A helix with both oily and charged side chains, running into a loop with exposed backbone, poses a mixed chemical problem: a binder must cover nonpolar surface while finding partners for the polar groups it takes out of water. The site on this bacterial AsnC/Lrp ligand-binding domain protein is of that kind, and the binder is a nanobody. All structures and binding effects described here come from calculation, not from experiment.

Target sequence: MSAFILMKVKPSSADRVLNEAKNIEEIKEVHLVTGIYDIIAVVEVNDLKKLGETVAEKIHCIDGVSSTITCIVVR

Starting nanobody: EVQLVESGGGLVQAGGSLGLSCSASGLTSDYNILGWYRQAPGKQREFVARISTRGRTAYADTVKGRFTISRDNAKNTVYLQMNSLKPEDTAVYYCSSETFLTGPYWGQGTLVTVSS

Predicted structure:
Amino acid sequence: MSAFILMKVKPSSADRVLNEAKNIEEIKEVHLVTGIYDIIAVVEVNDLKKLGETVAEKIHCIDGVSSTITCIVVR
Amino acid sequence: EVQLVESGGGLVQAGGSLGLSCSASGLTSDYNILGWYRQAPGKQREFVARISTRGRTAYADTVKGRFTISRDNAKNTVYLQMNSLKPEDTAVYYCSSETFLTGPYWGQGTLVTVSS
Repeated sequence: MSAFILMKVKPSSADRVLNEAKNIEEIKEVHLVTGIYDIIAVVEVNDLKKLGETVAEKIHCIDGVSSTITCIVVR
Repeated sequence: EVQLVESGGGLVQAGGSLGLSCSASGLTSDYNILGWYRQAPGKQREFVARISTRGRTAYADTVKGRFTISRDNAKNTVYLQMNSLKPEDTAVYYCSSETFLTGPYWGQGTLVTVSS
């Protein structure tokens, strides 16, 4: 299953957060973006339990992440 | 239902220390983020610290090195140890809980007053 993780980060932290996210196995792509969010990560995992673990344990607790929104691909 | 109850607030002199605790109940996910926010009079609620179920932590720059977040998963309790307190740390401190899909949920808050 795939999900997009929309992230807001502190202005001074964007490059560091991007680099830390690249080391997360479940993240297949990660990009700095324009708009109201700063980073979008593409996550591929087998189930919702693994998705919840990845977001809570690996992504949201990166120093410099202000908030995340999880968008699960439904099609 | 998620319920969060803070305790430990009070009056303390600048340079002093104070420990807060928050009892969490109704957590439905194995992977939740517990945290602390604060709101001073006339200001917006601001992030203080958060901790994952596995103990990963993050802190606001204004409290790094002075505050320590910890949790006891067996008791579903999160703690905030506040050292080297300053008058600008005066605020109502709120416990928070969220998952990748739900929240944040908030407690009622506990007042911390730091006098000079």

Residues are numbered sequentially along each chain, without an antibody numbering scheme. Every mutation is made in the nanobody, and each trial is compared with the parent sequence, the best design up to that point.

## Trial 1: Arg50 and Arg56

With threonine in place of Arg50 and lysine in place of Arg56, both in CDR2, predicted affinity falls steeply. In the parent, Arg50 hydrogen-bonds to the target backbone at His60, Ile62 and Val65, and Arg56 to that of Glu57. The variant has no reliable binding mode, and this trial cannot apportion the loss.

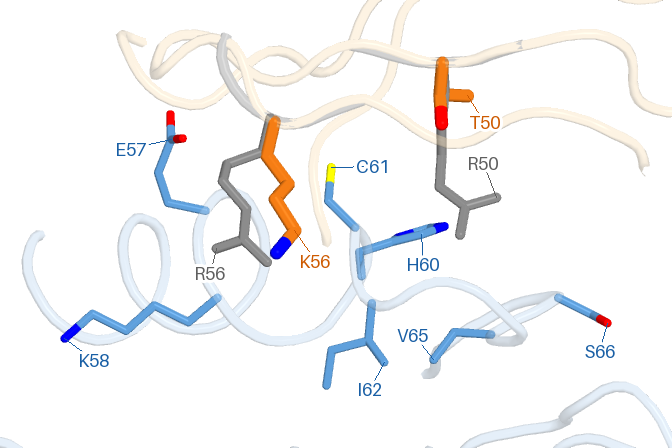
Thr50 and Lys56 laid onto the parent pose near target Glu57, His60, Ile62 and Val65, with old side chains gray, new ones orange and target residues blue. Throughout, dashed lines are the polar contacts of just the one model drawn; the description keeps to bonds found in a majority of the models.

## Trial 2: Ser52

Aspartate in place of Ser52 in CDR2 is strongly disfavored by the calculation. The serine hydrogen-bonds to the target's Glu57. Aspartate would set one carboxylate against another, which may explain why no dependable complex emerges.

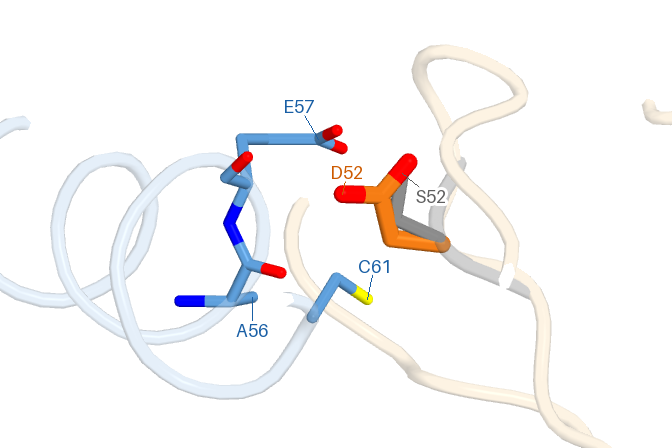
Asp52 laid onto the parent pose beside target Ala56, Glu57 and Cys61.

## Trial 3: Phe100

A nanobody with leucine in place of Phe100 in CDR3 is predicted to bind far worse. The ring lies against the target's Leu48, Leu51, Gly52, Val55 and Thr70. Leucine leaves the docking uncertain, suggesting that this nonpolar patch needs the size or flatness of a ring as well as hydrophobicity.

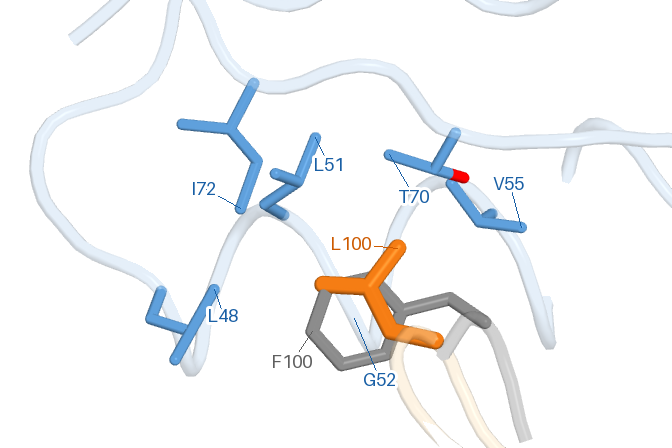
Leucine in place of Phe100, with target Leu48, Leu51, Val55 and Thr70.

## Trial 4: Tyr31 and Leu101

Lysine in place of Tyr31 in CDR1 and arginine in place of Leu101 in CDR3 lower predicted affinity sharply. Tyr31 covers the target helix at Lys49, Gly52, Glu53 and Glu57, while Leu101 touches the target's Thr70. Both packing residues become flexible cations, and either could account for the lack of a settled pose.

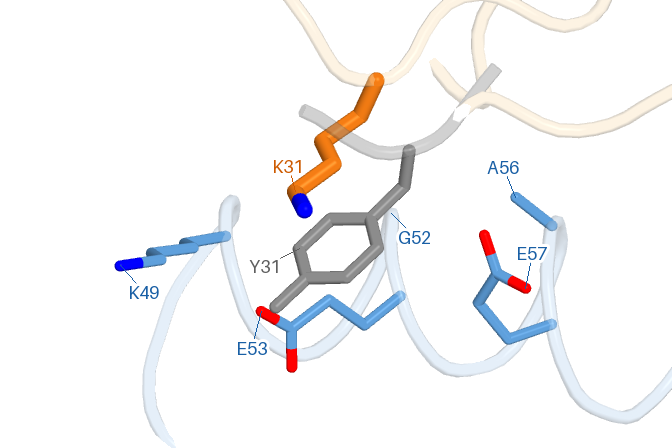
Lysine in place of Tyr31, with target Lys49, Gly52, Glu53 and Glu57.

## Trial 5: Arg50

Leucine in place of Arg50 is predicted to bind far worse, and gives no trustworthy pose. Arginine's guanidinium can donate hydrogen bonds to several backbone carbonyls of the target loop at once. Leucine can donate none, and the threonine of trial 1 is probably too short to reach.

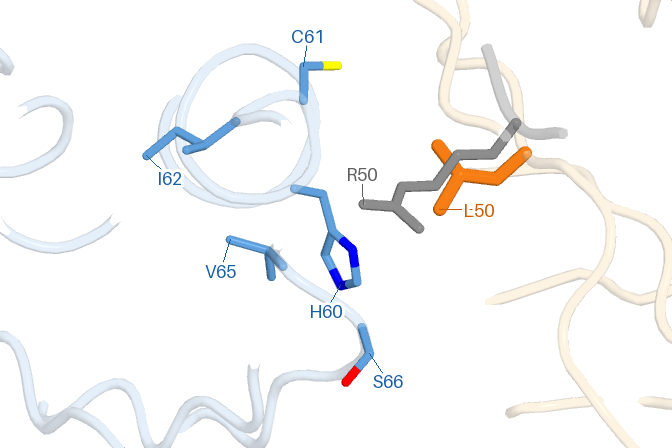
Leucine in place of Arg50, with target His60, Ile62 and Val65.

## Trial 6: Thr53 and Thr102

With serine in place of both Thr53 in CDR2 and Thr102 in CDR3, predicted affinity falls a long way. Ser53 keeps the backbone hydrogen bond to the target's Glu57 and adds another bond to it, while position 102 has no lasting target contact before or after. The contacts do not explain the loss.

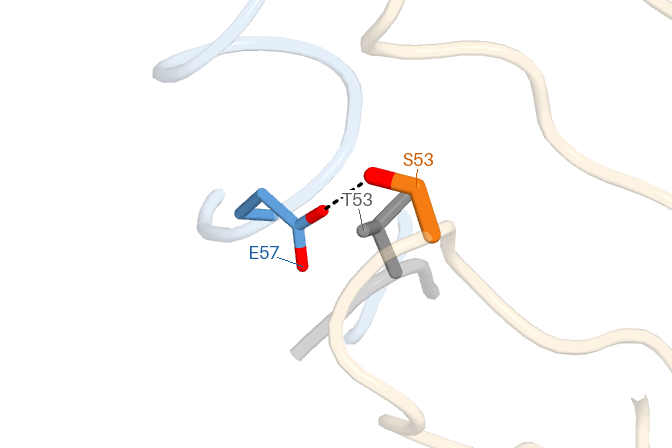
Serine in place of Thr53, beside target Glu57.

## Trial 7: Asp30 and Ser52

The calculation strongly disfavors arginine in place of Asp30 in CDR1 together with leucine in place of Ser52. Asp30 only grazes the target's Lys49, which arginine might repel. Leucine removes the hydroxyl that bonds to the target's Glu57 and adds bulk. Either could be why the placement becomes unreliable.

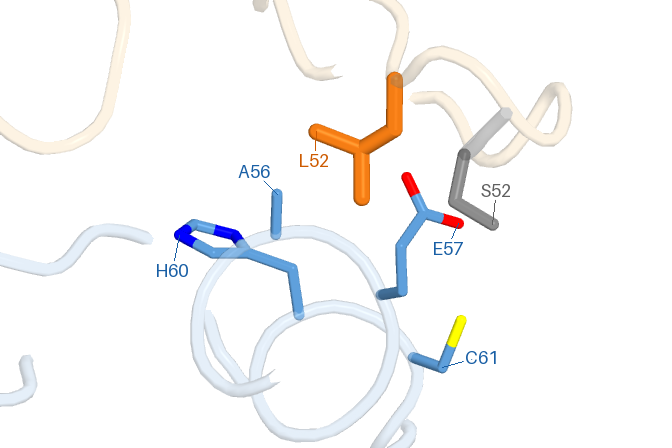
Leucine in place of Ser52, with target Ala56, Glu57, His60 and Cys61.

## Trial 8: Arg54

Serine in place of Arg54 in CDR2 leaves predicted affinity about level. A salt bridge to the target's Glu53 disappears along with some packing, but the backbone hydrogen bond to Glu57 survives and the serine adds its own. The new bond may compensate, or the salt bridge may be worth little. The parent is kept.

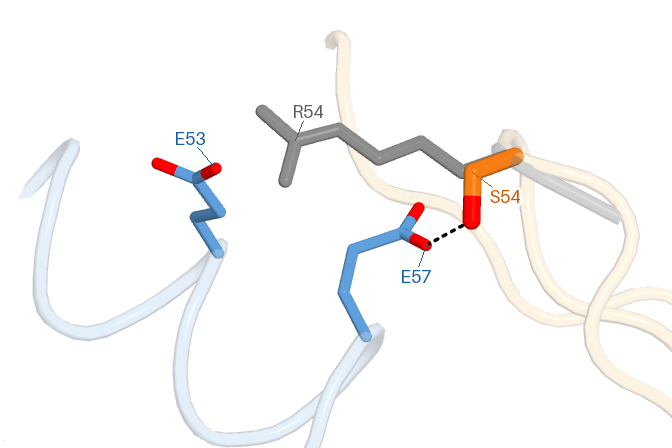
Serine in place of Arg54, with target Glu53 and Glu57.

## Trial 9: Asp30 and Tyr31

With tryptophan in place of Asp30 and histidine in place of Tyr31, the nanobody is predicted to bind about as well as before. Trp30 rests on the target's Leu48 and Lys49. His31 loses tyrosine's contact with Lys49 and Gly52 but hydrogen-bonds to Glu57, and the nanobody's Glu98 gains a bond to the target's His60. Gains and losses appear to cancel, and neither mutation is retained.

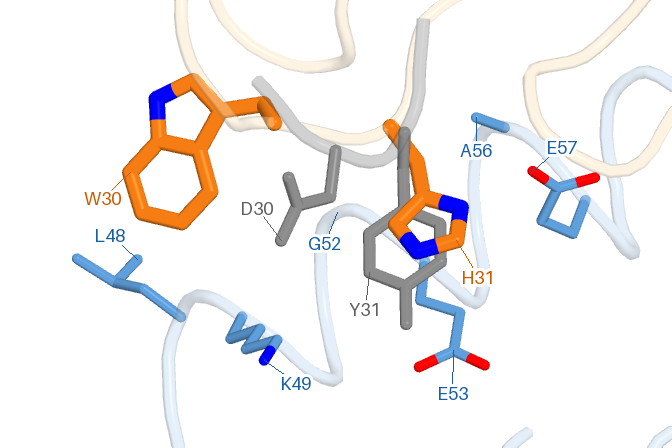
Trp30 and His31 with target Leu48, Lys49, Glu53 and Glu57.

## Trial 10: Ile33 and Arg56

Leucine in place of Ile33 in CDR1 and lysine in place of Arg56 barely change predicted affinity, so the parent stands. Leu33 still meets the target's Ala56 and His60, and Lys56 still reaches the Glu57 backbone and Cys61, although the nanobody's Arg50 stops packing against His60. Tolerance of lysine here points to Thr50 as the likelier problem in trial 1.

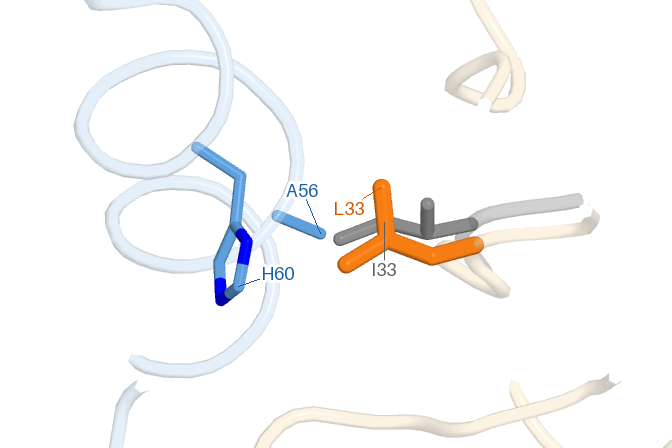
Leucine in place of Ile33, with target Ala56 and His60.

## Trial 11: Asp30 and Tyr31

With glutamate in place of Asp30 and phenylalanine in place of Tyr31, predicted affinity rises. Glutamate, one methylene longer, forms a salt bridge with the target's Lys49, while phenylalanine covers the same helix residues as tyrosine. The bridge is a plausible source of the gain, though the mutations are not separated. Both enter the parent sequence.

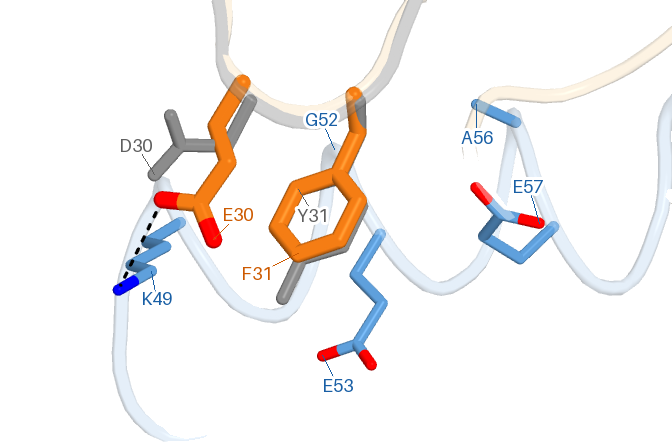
Glu30 and Phe31 with target Lys49, Gly52, Glu53 and Glu57.

## Trial 12: Phe31 and Phe100

Histidine in place of Phe31 with glutamine in place of Phe100 is predicted to bind far worse. Both parent rings meet the target helix around Gly52, and without them no convincing pose is found. Histidine was tolerated alongside Trp30, so suspicion falls more on polar glutamine facing the nonpolar patch.

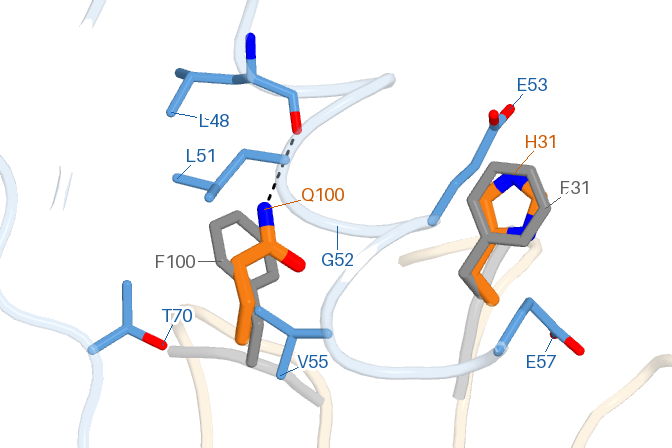
His31 and Gln100 with target Leu48, Leu51, Gly52, Val55 and Glu57.

## Trial 13: Phe31 and Phe100

Leucine in place of Phe31 and lysine in place of Phe100 are heavily disfavored by the calculation. Leucine offers the helix less flat surface, and lysine would bring a charge to the target's Leu48, Leu51 and Val55. Both may contribute, but the model is too uncertain to show new contacts.

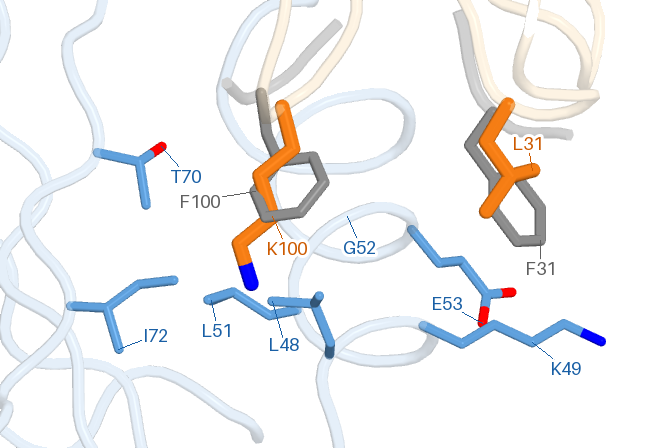
Leu31 and Lys100 laid onto the parent pose near target Leu48, Leu51, Gly52 and Glu53.

## Trial 14: Phe31

Predicted affinity falls with asparagine in place of Phe31. The smaller side chain touches the target's Gly52 and Glu53 but no longer Lys49 or Glu57. In CDR2, Arg50 also loses its bond to the target's Ile62, and Ser52 its packing against Glu57. The ring seems to help seat the wider interface.

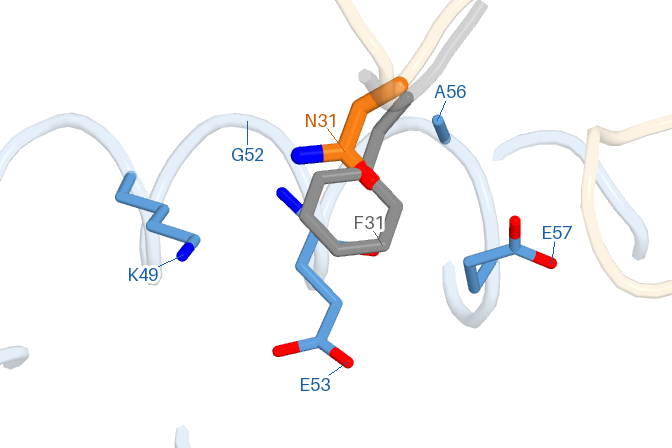
Asparagine in place of Phe31, with target Lys49, Gly52, Glu53 and Glu57.

## Trial 15: Glu30

The variant with asparagine in place of Glu30 is predicted to bind worse. Shorter and neutral, asparagine gives up the salt bridge to the target's Lys49 and finds no steady partner, and the nanobody's Leu101 loses contact with the target's Thr70. This supports a real contribution from the ion pair.

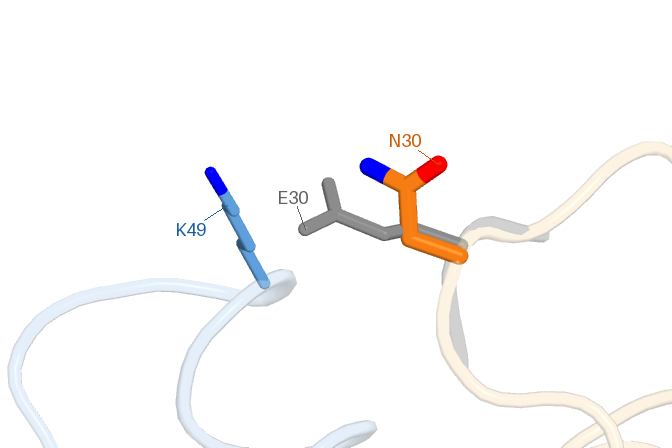
Asparagine in place of Glu30, near target Lys49.

## Trial 16: Ala58

Asparagine in place of Ala58 in CDR2 is favored by the calculation. Alanine hardly reaches the target's Cys61, whereas asparagine packs against it and hydrogen-bonds to its backbone. This added grip on the loop apparently outweighs the loss of packing between the nanobody's Ser52 and the target's Glu57. Asn58 joins the parent sequence.

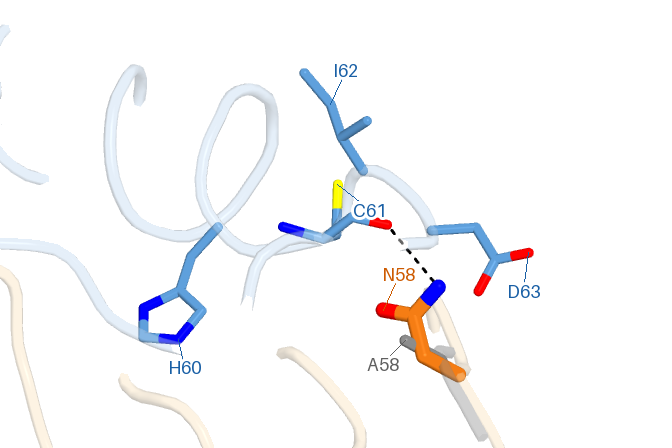
Asparagine in place of Ala58, with target His60, Cys61, Ile62 and Asp63.

## Trial 17: Phe31 and Phe100

With lysine in place of Phe31 and methionine in place of Phe100, predicted affinity drops sharply and the pose is unresolved. Methionine is nonpolar but flexible, and may fill the patch at the target's Leu51 and Val55 poorly. Lysine also removes the ring from the helix face, so neither can be blamed alone.

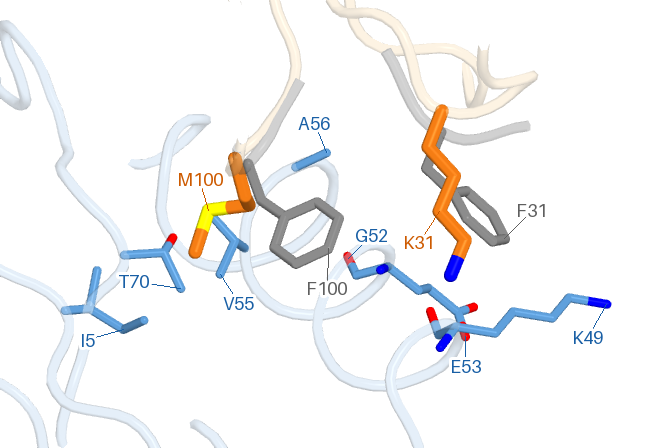
Lys31 and Met100 laid onto the parent pose near target Lys49, Gly52, Val55 and Thr70.

## Trial 18: Phe31 and Ser52

Isoleucine in place of Phe31 with arginine in place of Ser52 is predicted to bind far worse, with no credible docking. Branched isoleucine may fit the helix poorly. Arginine could in principle pair with the target's Glu57, but may be too large for the space serine occupies.

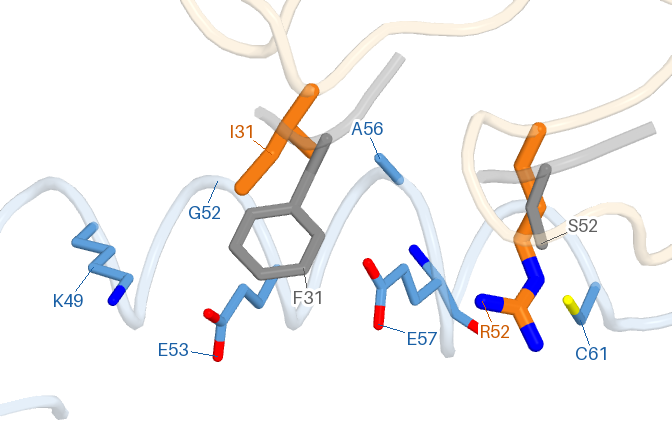
Ile31 and Arg52 with target Lys49, Gly52, Glu53 and Glu57.

## What the target asks of a binder

The best design comes from trial 16 and carries Glu30, Phe31 and Asn58. Its modelled interface is confident, and it is predicted to bind far better than the starting nanobody.

Final sequence: EVQLVESGGGLVQAGGSLGLSCSASGLTSEFNILGWYRQAPGKQREFVARISTRGRTNYADTVKGRFTISRDNAKNTVYLQMNSLKPEDTAVYYCSSETFLTGPYWGQGTLVTVSS

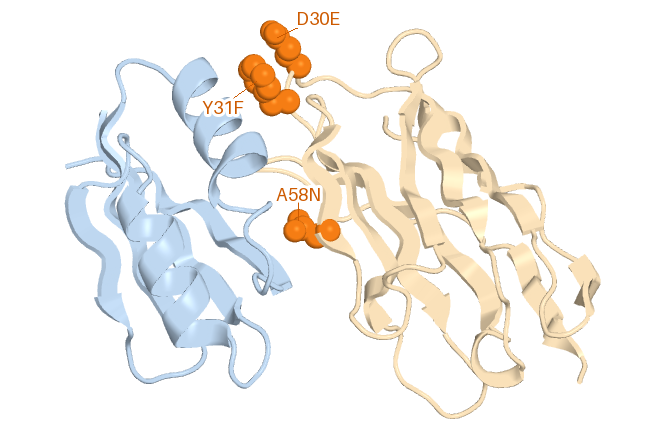
The final complex, with the target pale blue, the nanobody pale orange and the side chains that differ from the start as orange spheres.

The predictions favor aromatic rings against the target helix: Phe100 on the patch formed by Leu48, Leu51 and Val55, and Phe31 over Gly52 and its charged neighbors. They favor hydrogen-bond donors along the target's loop backbone, supplied by the nanobody's Arg50 and Asn58, a small hydroxyl at position 52 facing the target's Glu57, and an acid at position 30 long enough to reach the target's Lys49.

Nanobody positions 33, 54 and 56 tolerate some change. The calculations argue against replacing Arg50 or Phe100, non-aromatic residues at 31, charge or bulk at 52, and the paired serines at 53 and 102, although several of these warnings rest on combined mutations.